Side-chain changes in a minibinder against an archaeal RNA methyltransferase

The target is ribosomal RNA small subunit methyltransferase F from Candidatus Methanofastidiosa, and the binder is a 79-residue miniprotein. Nothing here has been measured: all structures and effects on binding are computed predictions.

Target sequence: MRLLEGKKLDIIKKTIEAYGGVFELSENNLLAIVDDDVFLVNKLIYEKILDEKIKENLVSIGTQIGKFQKGNFLLGLECSLIMASSSTKSKLNEKGASLFLYGRDVFVKNMVNPPKKGYTIVSNIRNEVIGIGKFDGKMLNNVIDRGSYLRTLE

Starting binder sequence: DPTEILEELEEIPFEDENGRVHFILNIYRVRKGGRNLVMHRVRDLDTGAPPIDYVVPPELRPKLKPILMEAIREMVKQK

Predicted starting complex, target first:
């Protein structure tokens, strides 16, 4: 386990920007890496883990936000925790949110405030972030959704 | 690799001086990637943030639990 270094951090920032977000990390949190998996970690807890045997044998520390694969950063389910929208979130009605969380693309009629075309942070009616989509003017395509864990019976 | 919760081992609430619970530490025996592991899940009841998990092999539970408990107690004092 180690803290992320500048090059990998820059790749994460650029990836987030390509998905319509702005990289935003709370002062109470750090990014750490275990193998190629990237985690959001509470700073106080990270500073208290000084035991080298714990550090070497951690399987997960904090919340996984994504992973590196062949030099690219692949967004995970919780990457929205370090993303700020550059604009308003794309809010879905209850039906749209349910469909989106089931892994489905969502028709514009289920969007409360359709965005410009492009990537957008997606929320339910309560402004809770439920994932990332790409809007094409007619459909909100599902890129990443918080419901995907429920479907991982592969 | 999805994490499968096999058993809840502990649930430890962390209260302030007035009895308000700010955090809960749950400790689970889990299976992930064919391995039996111990997941330490910290929940922040004040913010609604997603739980934060710390996963280690079973033999490291006795070392990690006290570290987490001390850190959580410090976080309560900062409230």
């Amino acid at each position: 386990m180690r803290l992320l270094e500048g090059k990998k951090l820059d790749i994460i920032k650029k990836t987030i920007e390509a998905y319509g977000g702005v990289f935003e990390l709370s002062e109470n949190n750090l990014l750490a890496i275990v193998d190629d998996d990237v985690f959001l970690v509470n700073k106080l807890i990270y500073e208290k883990i000084l035991d080298e045997k714990i550090k070497e044998n951690l399987v997960s520390i904090g919340t996984q936000i994504g992973k590196f694969q062949k030099g690219n950063f692949l967004l995970g389910l919780e990457c929205s925790l370090i993303m700020a929208s550059s604009s308003t979130k794309s809010k879905l009605n209850e039906k749209g949110a349910s469909l989106f969380l089931y892994g489905r693309d969502v028709f514009v009629k289920n969007m409360v405030n359709p965005p410009k075309k492009g990537y957008t942070i997606v929320s339910n009616i309560r402004n809770e972030v439920i994932g990332i989509g790409k809007f094409d003017g007619k459909m909100l395509n599902n890129v990443i959704d918080r419901g995907s864990y429920l479907r991982t019976l592969e | 690799d999805p994490t499968e919760i096999l058993e809840e081992l502990e649930e430890i609430p962390f209260e302030d001086e007035n009895g308000r619970v700010h955090f809960i530490l749950n400790i689970y025996r889990v299976r992930k990637g064919g391995r039996n592991l111990v997941m330490h899940r910290v929940r922040d009841l004040d913010t609604g943030a997603p739980p934060i998990d710390y996963v280690v092999p079973p033999e490291l539970r006795p070392k990690l639990k006290p570290i987490l408990m001390e850190a959580i107690r410090e976080m309560v004092k900062q409230k």

The starting design lays its fourth strand along the target's V59–T63 segment, with binder P51, D53 and V55 forming backbone hydrogen bonds. Alongside, a binder helix sets L60, L64, I67, L68 and A71 against a largely helical target surface that includes I45, K48, I49 and I54. Salt bridges link binder E70 and E74 to target K48, and binder K63 to target D51. This design is the first reference. Each variant alters the binder of the current reference and replaces it only by ranking higher.

1. The first variant combines K32R, R35L and A71T. Binder K32 rests on target V59, which R35 grazes, while A71 meets target L44, I45 and K48. Predicted affinity is essentially unchanged, and the reference stays. Contact with target V59 thins, but T71 still meets target L44 and I45, suggesting room for a small, uncharged substitute.

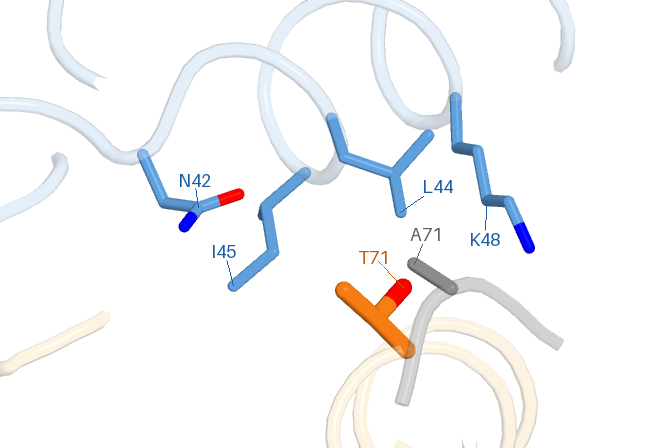
A71T beside target N42, L44, I45 and K48, with the old side chain gray, the new one orange and target residues blue. Here and below, any dashes link polar atoms that lie close in one sampled model; some don't hold up in repeat predictions, and the text doesn't count them.

2. L37V, L68E and A71D alter side chains that touch, respectively, target V59, target I45 and the target's L44/I45/K48 patch. The variant ranks lower. No reliable bound arrangement emerges. The cost of stripping water from two carboxylates against a nonpolar surface is a likely cause, although L37V may contribute.

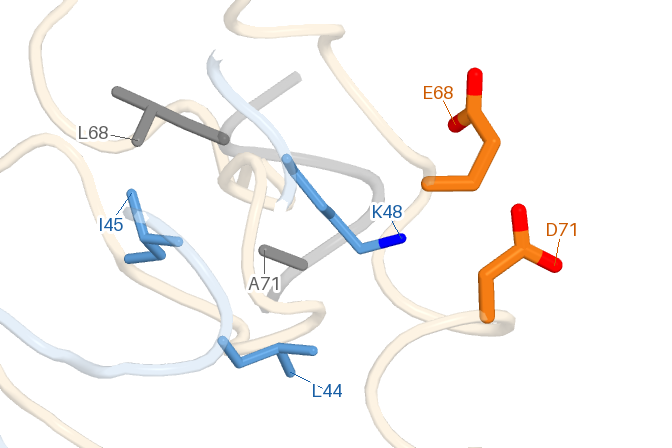
A71D and L68E, with the variant laid onto the earlier design's pose, near target L44, I45 and K48.

3. I67E replaces an isoleucine lying against target K48. Predicted affinity is lower, and the binder's placement becomes uncertain. Glutamate could in principle pair with that lysine, but the position seems to need hydrocarbon more than a complementary charge.

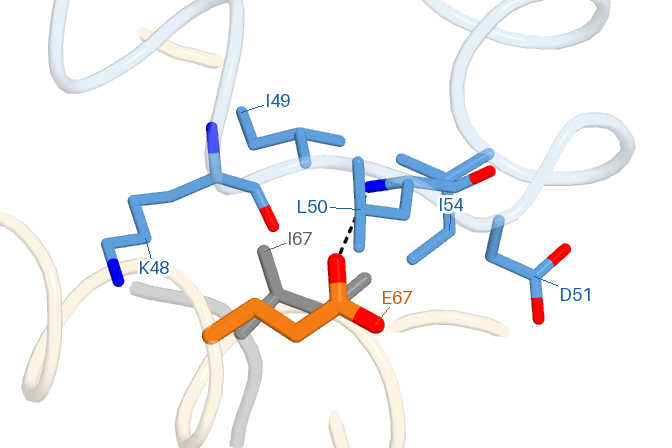
I67E with target K48, I49, D51 and I54.

4. R35I changes a third-strand arginine that only brushes target V59. The ranking holds about level, so the change is not kept. Isoleucine finds no lasting partner, consistent with a peripheral position that contributes little.

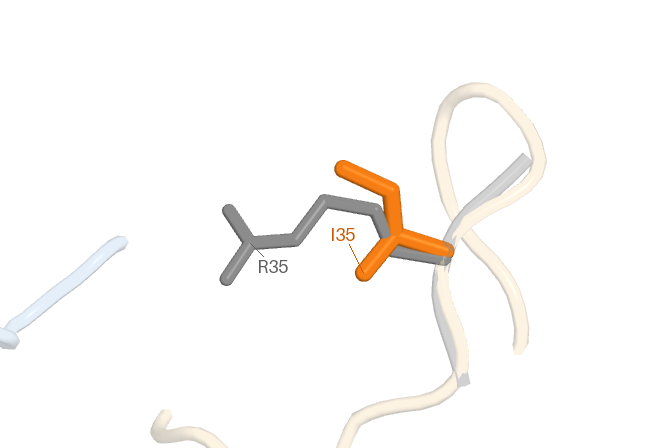
R35I, with the old binder laid onto the new pose and no target residue close enough to draw.

5. K32E, I67T and A71E come together. The lysine contacts target V59, and both helix residues contact target K48, with A71 also reaching target L44 and I45. This combination ranks below the reference and yields no dependable pose. Added polarity on the helix's contact face is again a plausible cause, though it cannot be separated from the charge reversal at binder position 32.

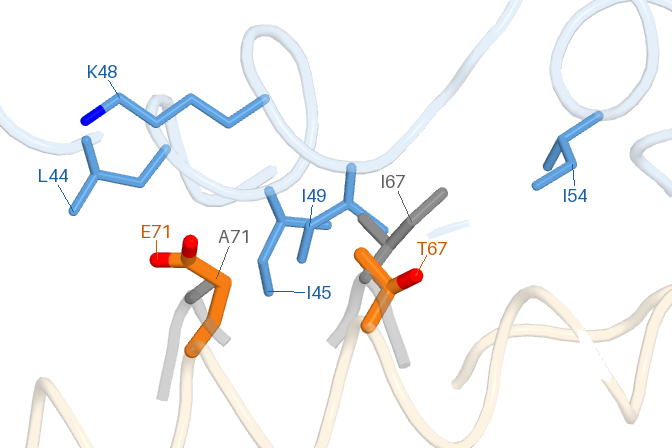
A71E and I67T with target L44, I45, K48, I49 and I54.

6. L60H, L64K and E74N all fall on the binder helix. L60 touches target K53, I54 and N57, L64 touches target I49, and E74 pairs with target K48. The result is lower predicted affinity. The complex is too uncertain to read contacts from, but a lysine facing nonpolar surface and the removal of a salt-bridging charge could both be costly.

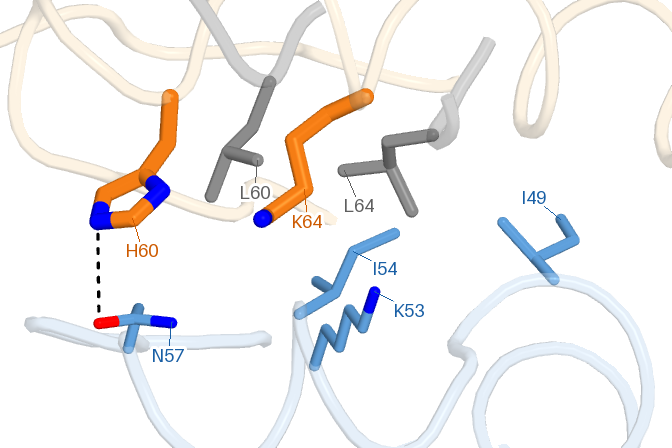
L60H and L64K with target I49, K53, I54 and N57.

7. The next changes are P2K, V56L and L64Y. Binder P2 skims target T152, V56 skims target N57 and L58, and L64 sits on target I49. The variant ranks about even with the reference, which is retained. Binder K2 now settles on target T152, L56 on target L58, and Y64 on target I49 and I54. The larger side chains apparently fit, but the added contact brings no clear advantage.

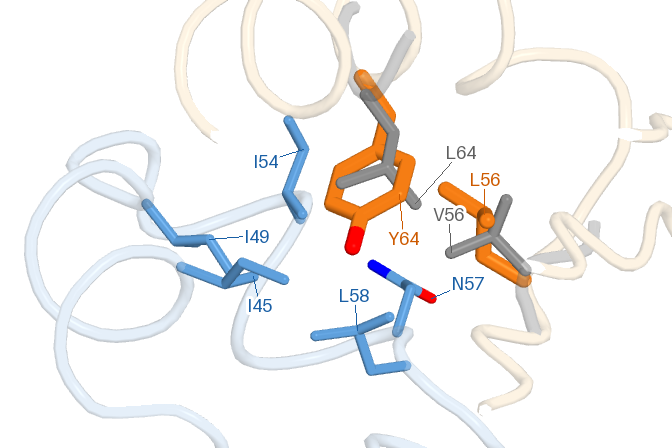
L64Y and V56L with target I45, I49, I54, N57 and L58.

8. I67M exchanges the branched side chain on target K48 for a flexible one. Predicted affinity scarcely moves, and isoleucine stays. Methionine reaches target I49 and D51 instead, while binder L64 gains target I54 and binder M75 gains target I45. Set beside I67E, this suggests that the site accepts a new shape more readily than a negative charge.

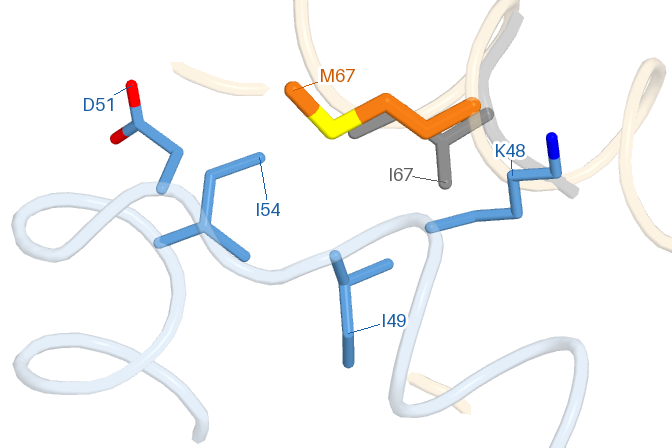
I67M with target K48, I49, D51 and I54.

9. P50K, D53L and L60A span the interface. Binder P50 touches target L81, D53 pairs its backbone with target G62, and L60 lies on target K53, I54 and N57. This variant ranks higher and becomes the reference. The binder shifts: K50 meets target Y149, L53 adds a backbone hydrogen bond to target S60, and A60 keeps only target I54. Binder K63 gives up its salt bridge to target D51. Better seating of the strand may explain the gain, but this comparison alone credits no single change.

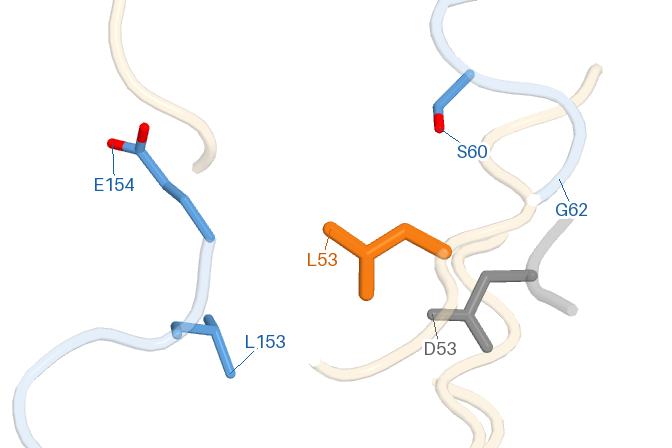
D53L with target S60, G62, L153 and E154.

10. L53M, E59M and K63E are made in the new reference. There L53 hydrogen-bonds to target S60 and G62, E59 lightly touches target K53 and I54, and K63 leans on target I49. Predicted affinity comes out lower. In a shifted pose, M53 lacks the bond to target S60, M59 has no stable contact, and E63 meets target I54. Binder K32 and P57 also lose packing, and these losses may outweigh a new salt bridge from binder K50 to target E78.

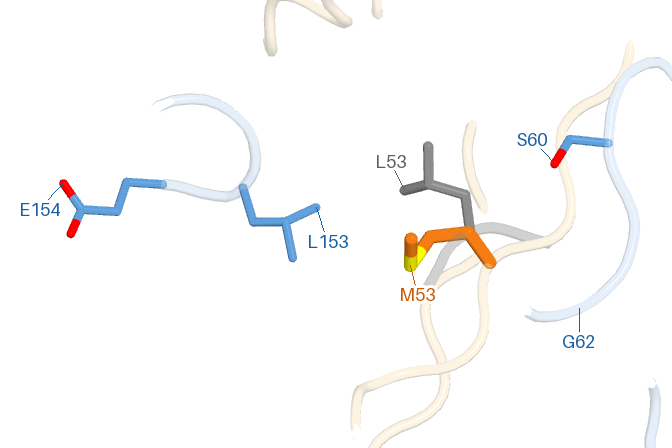
L53M with target S60, G62, L153 and E154.

11. M39Y, Y54M and K63I are combined. Binder M39 has no regular partner, Y54 lies across target I45, I61 and G62, and K63 touches target I49. The variant ranks far lower, with no trustworthy placement. Removal of the tyrosine ring, which spans the target's helix and strand, is a reasonable suspect, but either accompanying change could share the blame.

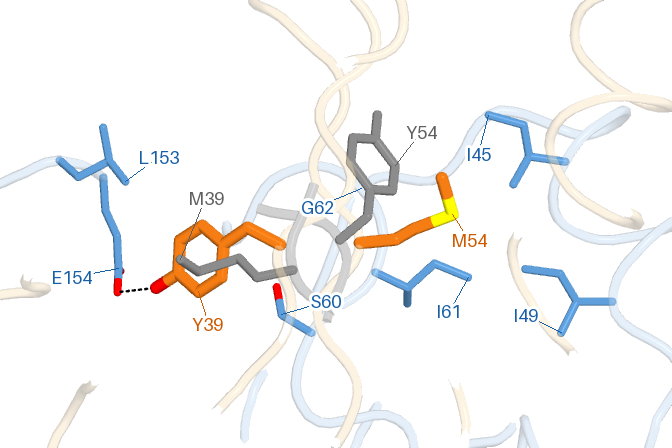
Y54M and M39Y with target I45, I49, S60, I61 and G62.

12. This variant carries G48E, K50L and L64F. Binder G48 grazes target R146, Y149 and L150, K50 rests on target Y149, and L64 contacts target I45 and I49. It ranks lower. Binder L50 keeps target Y149, but binder E48 finds no steady partner and F64 only brushes target I45. The rigid ring may fit less well than leucine, although tyrosine there was tolerated in variant 7, in a different background.

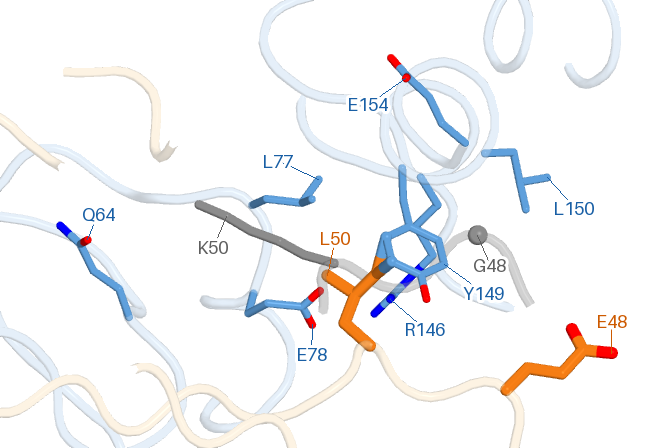
K50L and G48E with target E78, R146, Y149 and L150.

13. L53D alone restores the starting aspartate, where leucine's backbone bonds to target S60 and G62. Predicted affinity is lower than the reference's. The pose moves, the bond to target S60 disappears, and binder Y54 loses its contact with target G62. This isolates a benefit of leucine over aspartate. Because the lost bond involves the binder's backbone, the side chain probably acts indirectly, through how the strand sits.

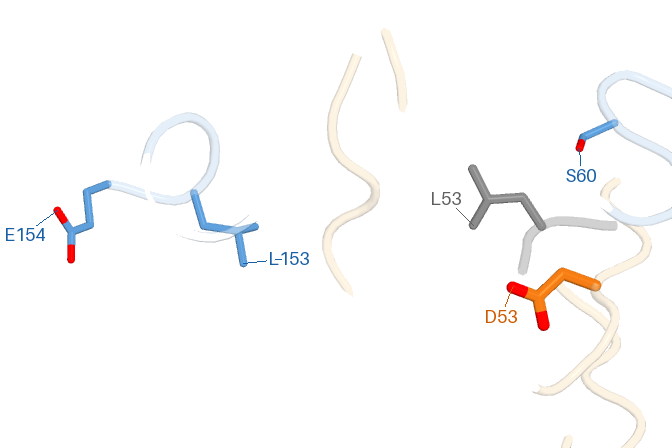
L53D with target S60, L153 and E154.

14. R35K, K50R and L64F replace, in turn, a faint contact with target N57 and V59, a contact with target Y149, and packing against target I45 and I49. Predicted affinity is far lower. No credible pose is available to explain so large a drop. L64F now appears in two lower-ranking variants, which casts suspicion on it without isolating it.

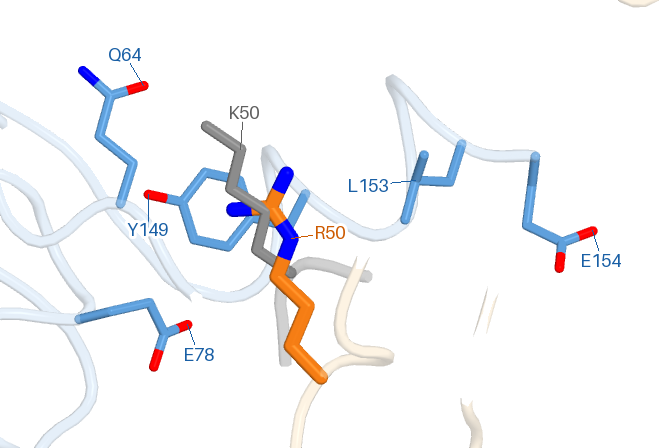
K50R with target Q64, E78, Y149, L153 and E154.

15. V55I adds one carbon to a residue that both packs against target V59 and S60 and pairs with their backbone. The variant ranks higher, and I55 is carried forward. Its partners are unchanged, so the contacts do not explain the gain. Isoleucine may fill the space better while preserving the β-branching that suits a strand.

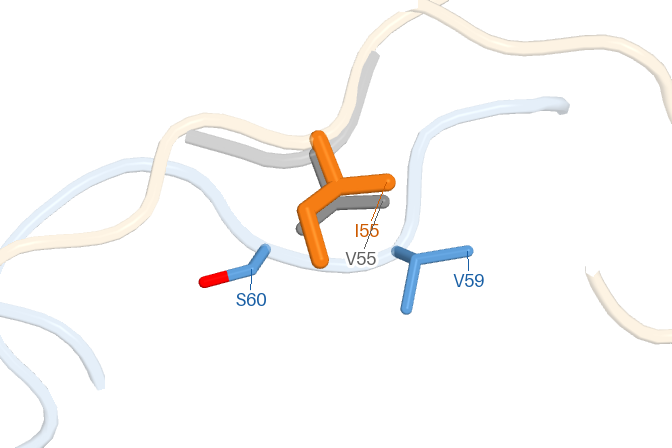
V55I with target V59 and S60.

16. K50P, I52Q and I67L are made together. Binder K50 touches target Y149, I52 touches target G62, and I67 lies on target L44 and I45. Predicted affinity is far higher, and all three changes are kept. The binder shifts so that P50 nestles against target T63, E78 and L81, Q52 stays on target G62, and L67 meets target I49. Backbone hydrogen bonds form from binder P51 to target T63 and from binder L53 to target I61. Fuller strand pairing, perhaps helped by proline's rigidity, is a likely reason, though each change's share is unknown.

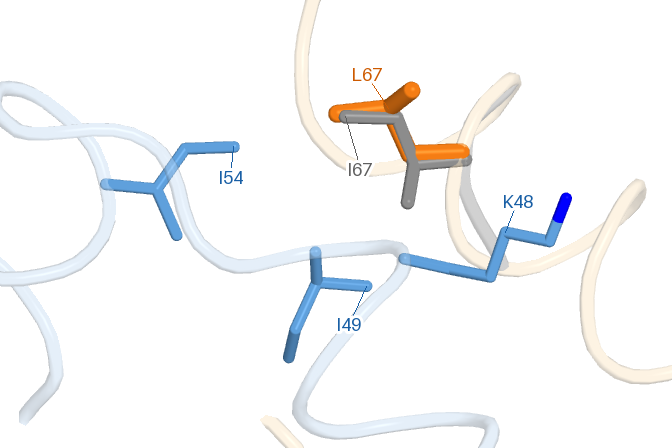
I67L, with the old binder laid onto the new pose, near target K48, I49 and I54.

Variant 16 is the best overall and ranks far higher than the start, with a confidently modelled interface. It carries I52Q, D53L, V55I, L60A and I67L, and position 50 is back to its original proline.

Final binder sequence: DPTEILEELEEIPFEDENGRVHFILNIYRVRKGGRNLVMHRVRDLDTGAPPQLYIVPPEARPKLKPLLMEAIREMVKQK

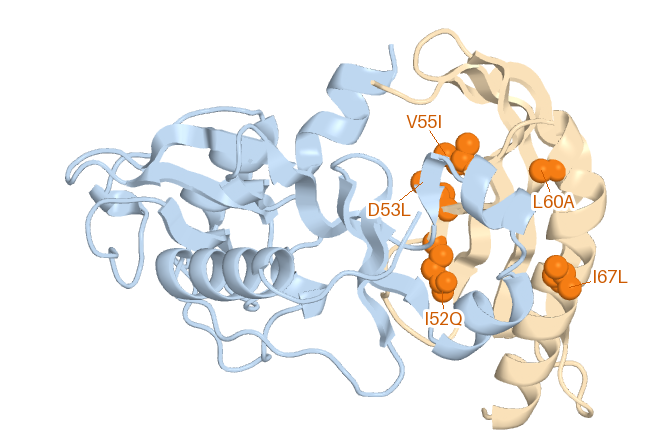
The whole final complex, with the target pale blue, the binder pale orange and side chains that differ from the start as orange spheres.

The predictions favor a binder strand that hydrogen-bonds along target V59–T63 and carries substantial hydrophobic side chains. Single changes support leucine over aspartate at binder position 53 and isoleucine over valine at 55. Proline at 50 and tyrosine at 54 also appear favorable, on the evidence of combined changes only.

On the binder helix, the predictions favor leucine at 64, a nonpolar side chain at 67 and a small, uncharged one at 71, together covering target I45, I49 and I54. In the best design, binder K63 pairs with target D51, and binder E70 and E74 with target K48, around that patch. What to avoid is a negative charge at binder position 53 or 67 and, less certainly, charge at 64, 68 or 71, phenylalanine at 64, and loss of the ring at 54.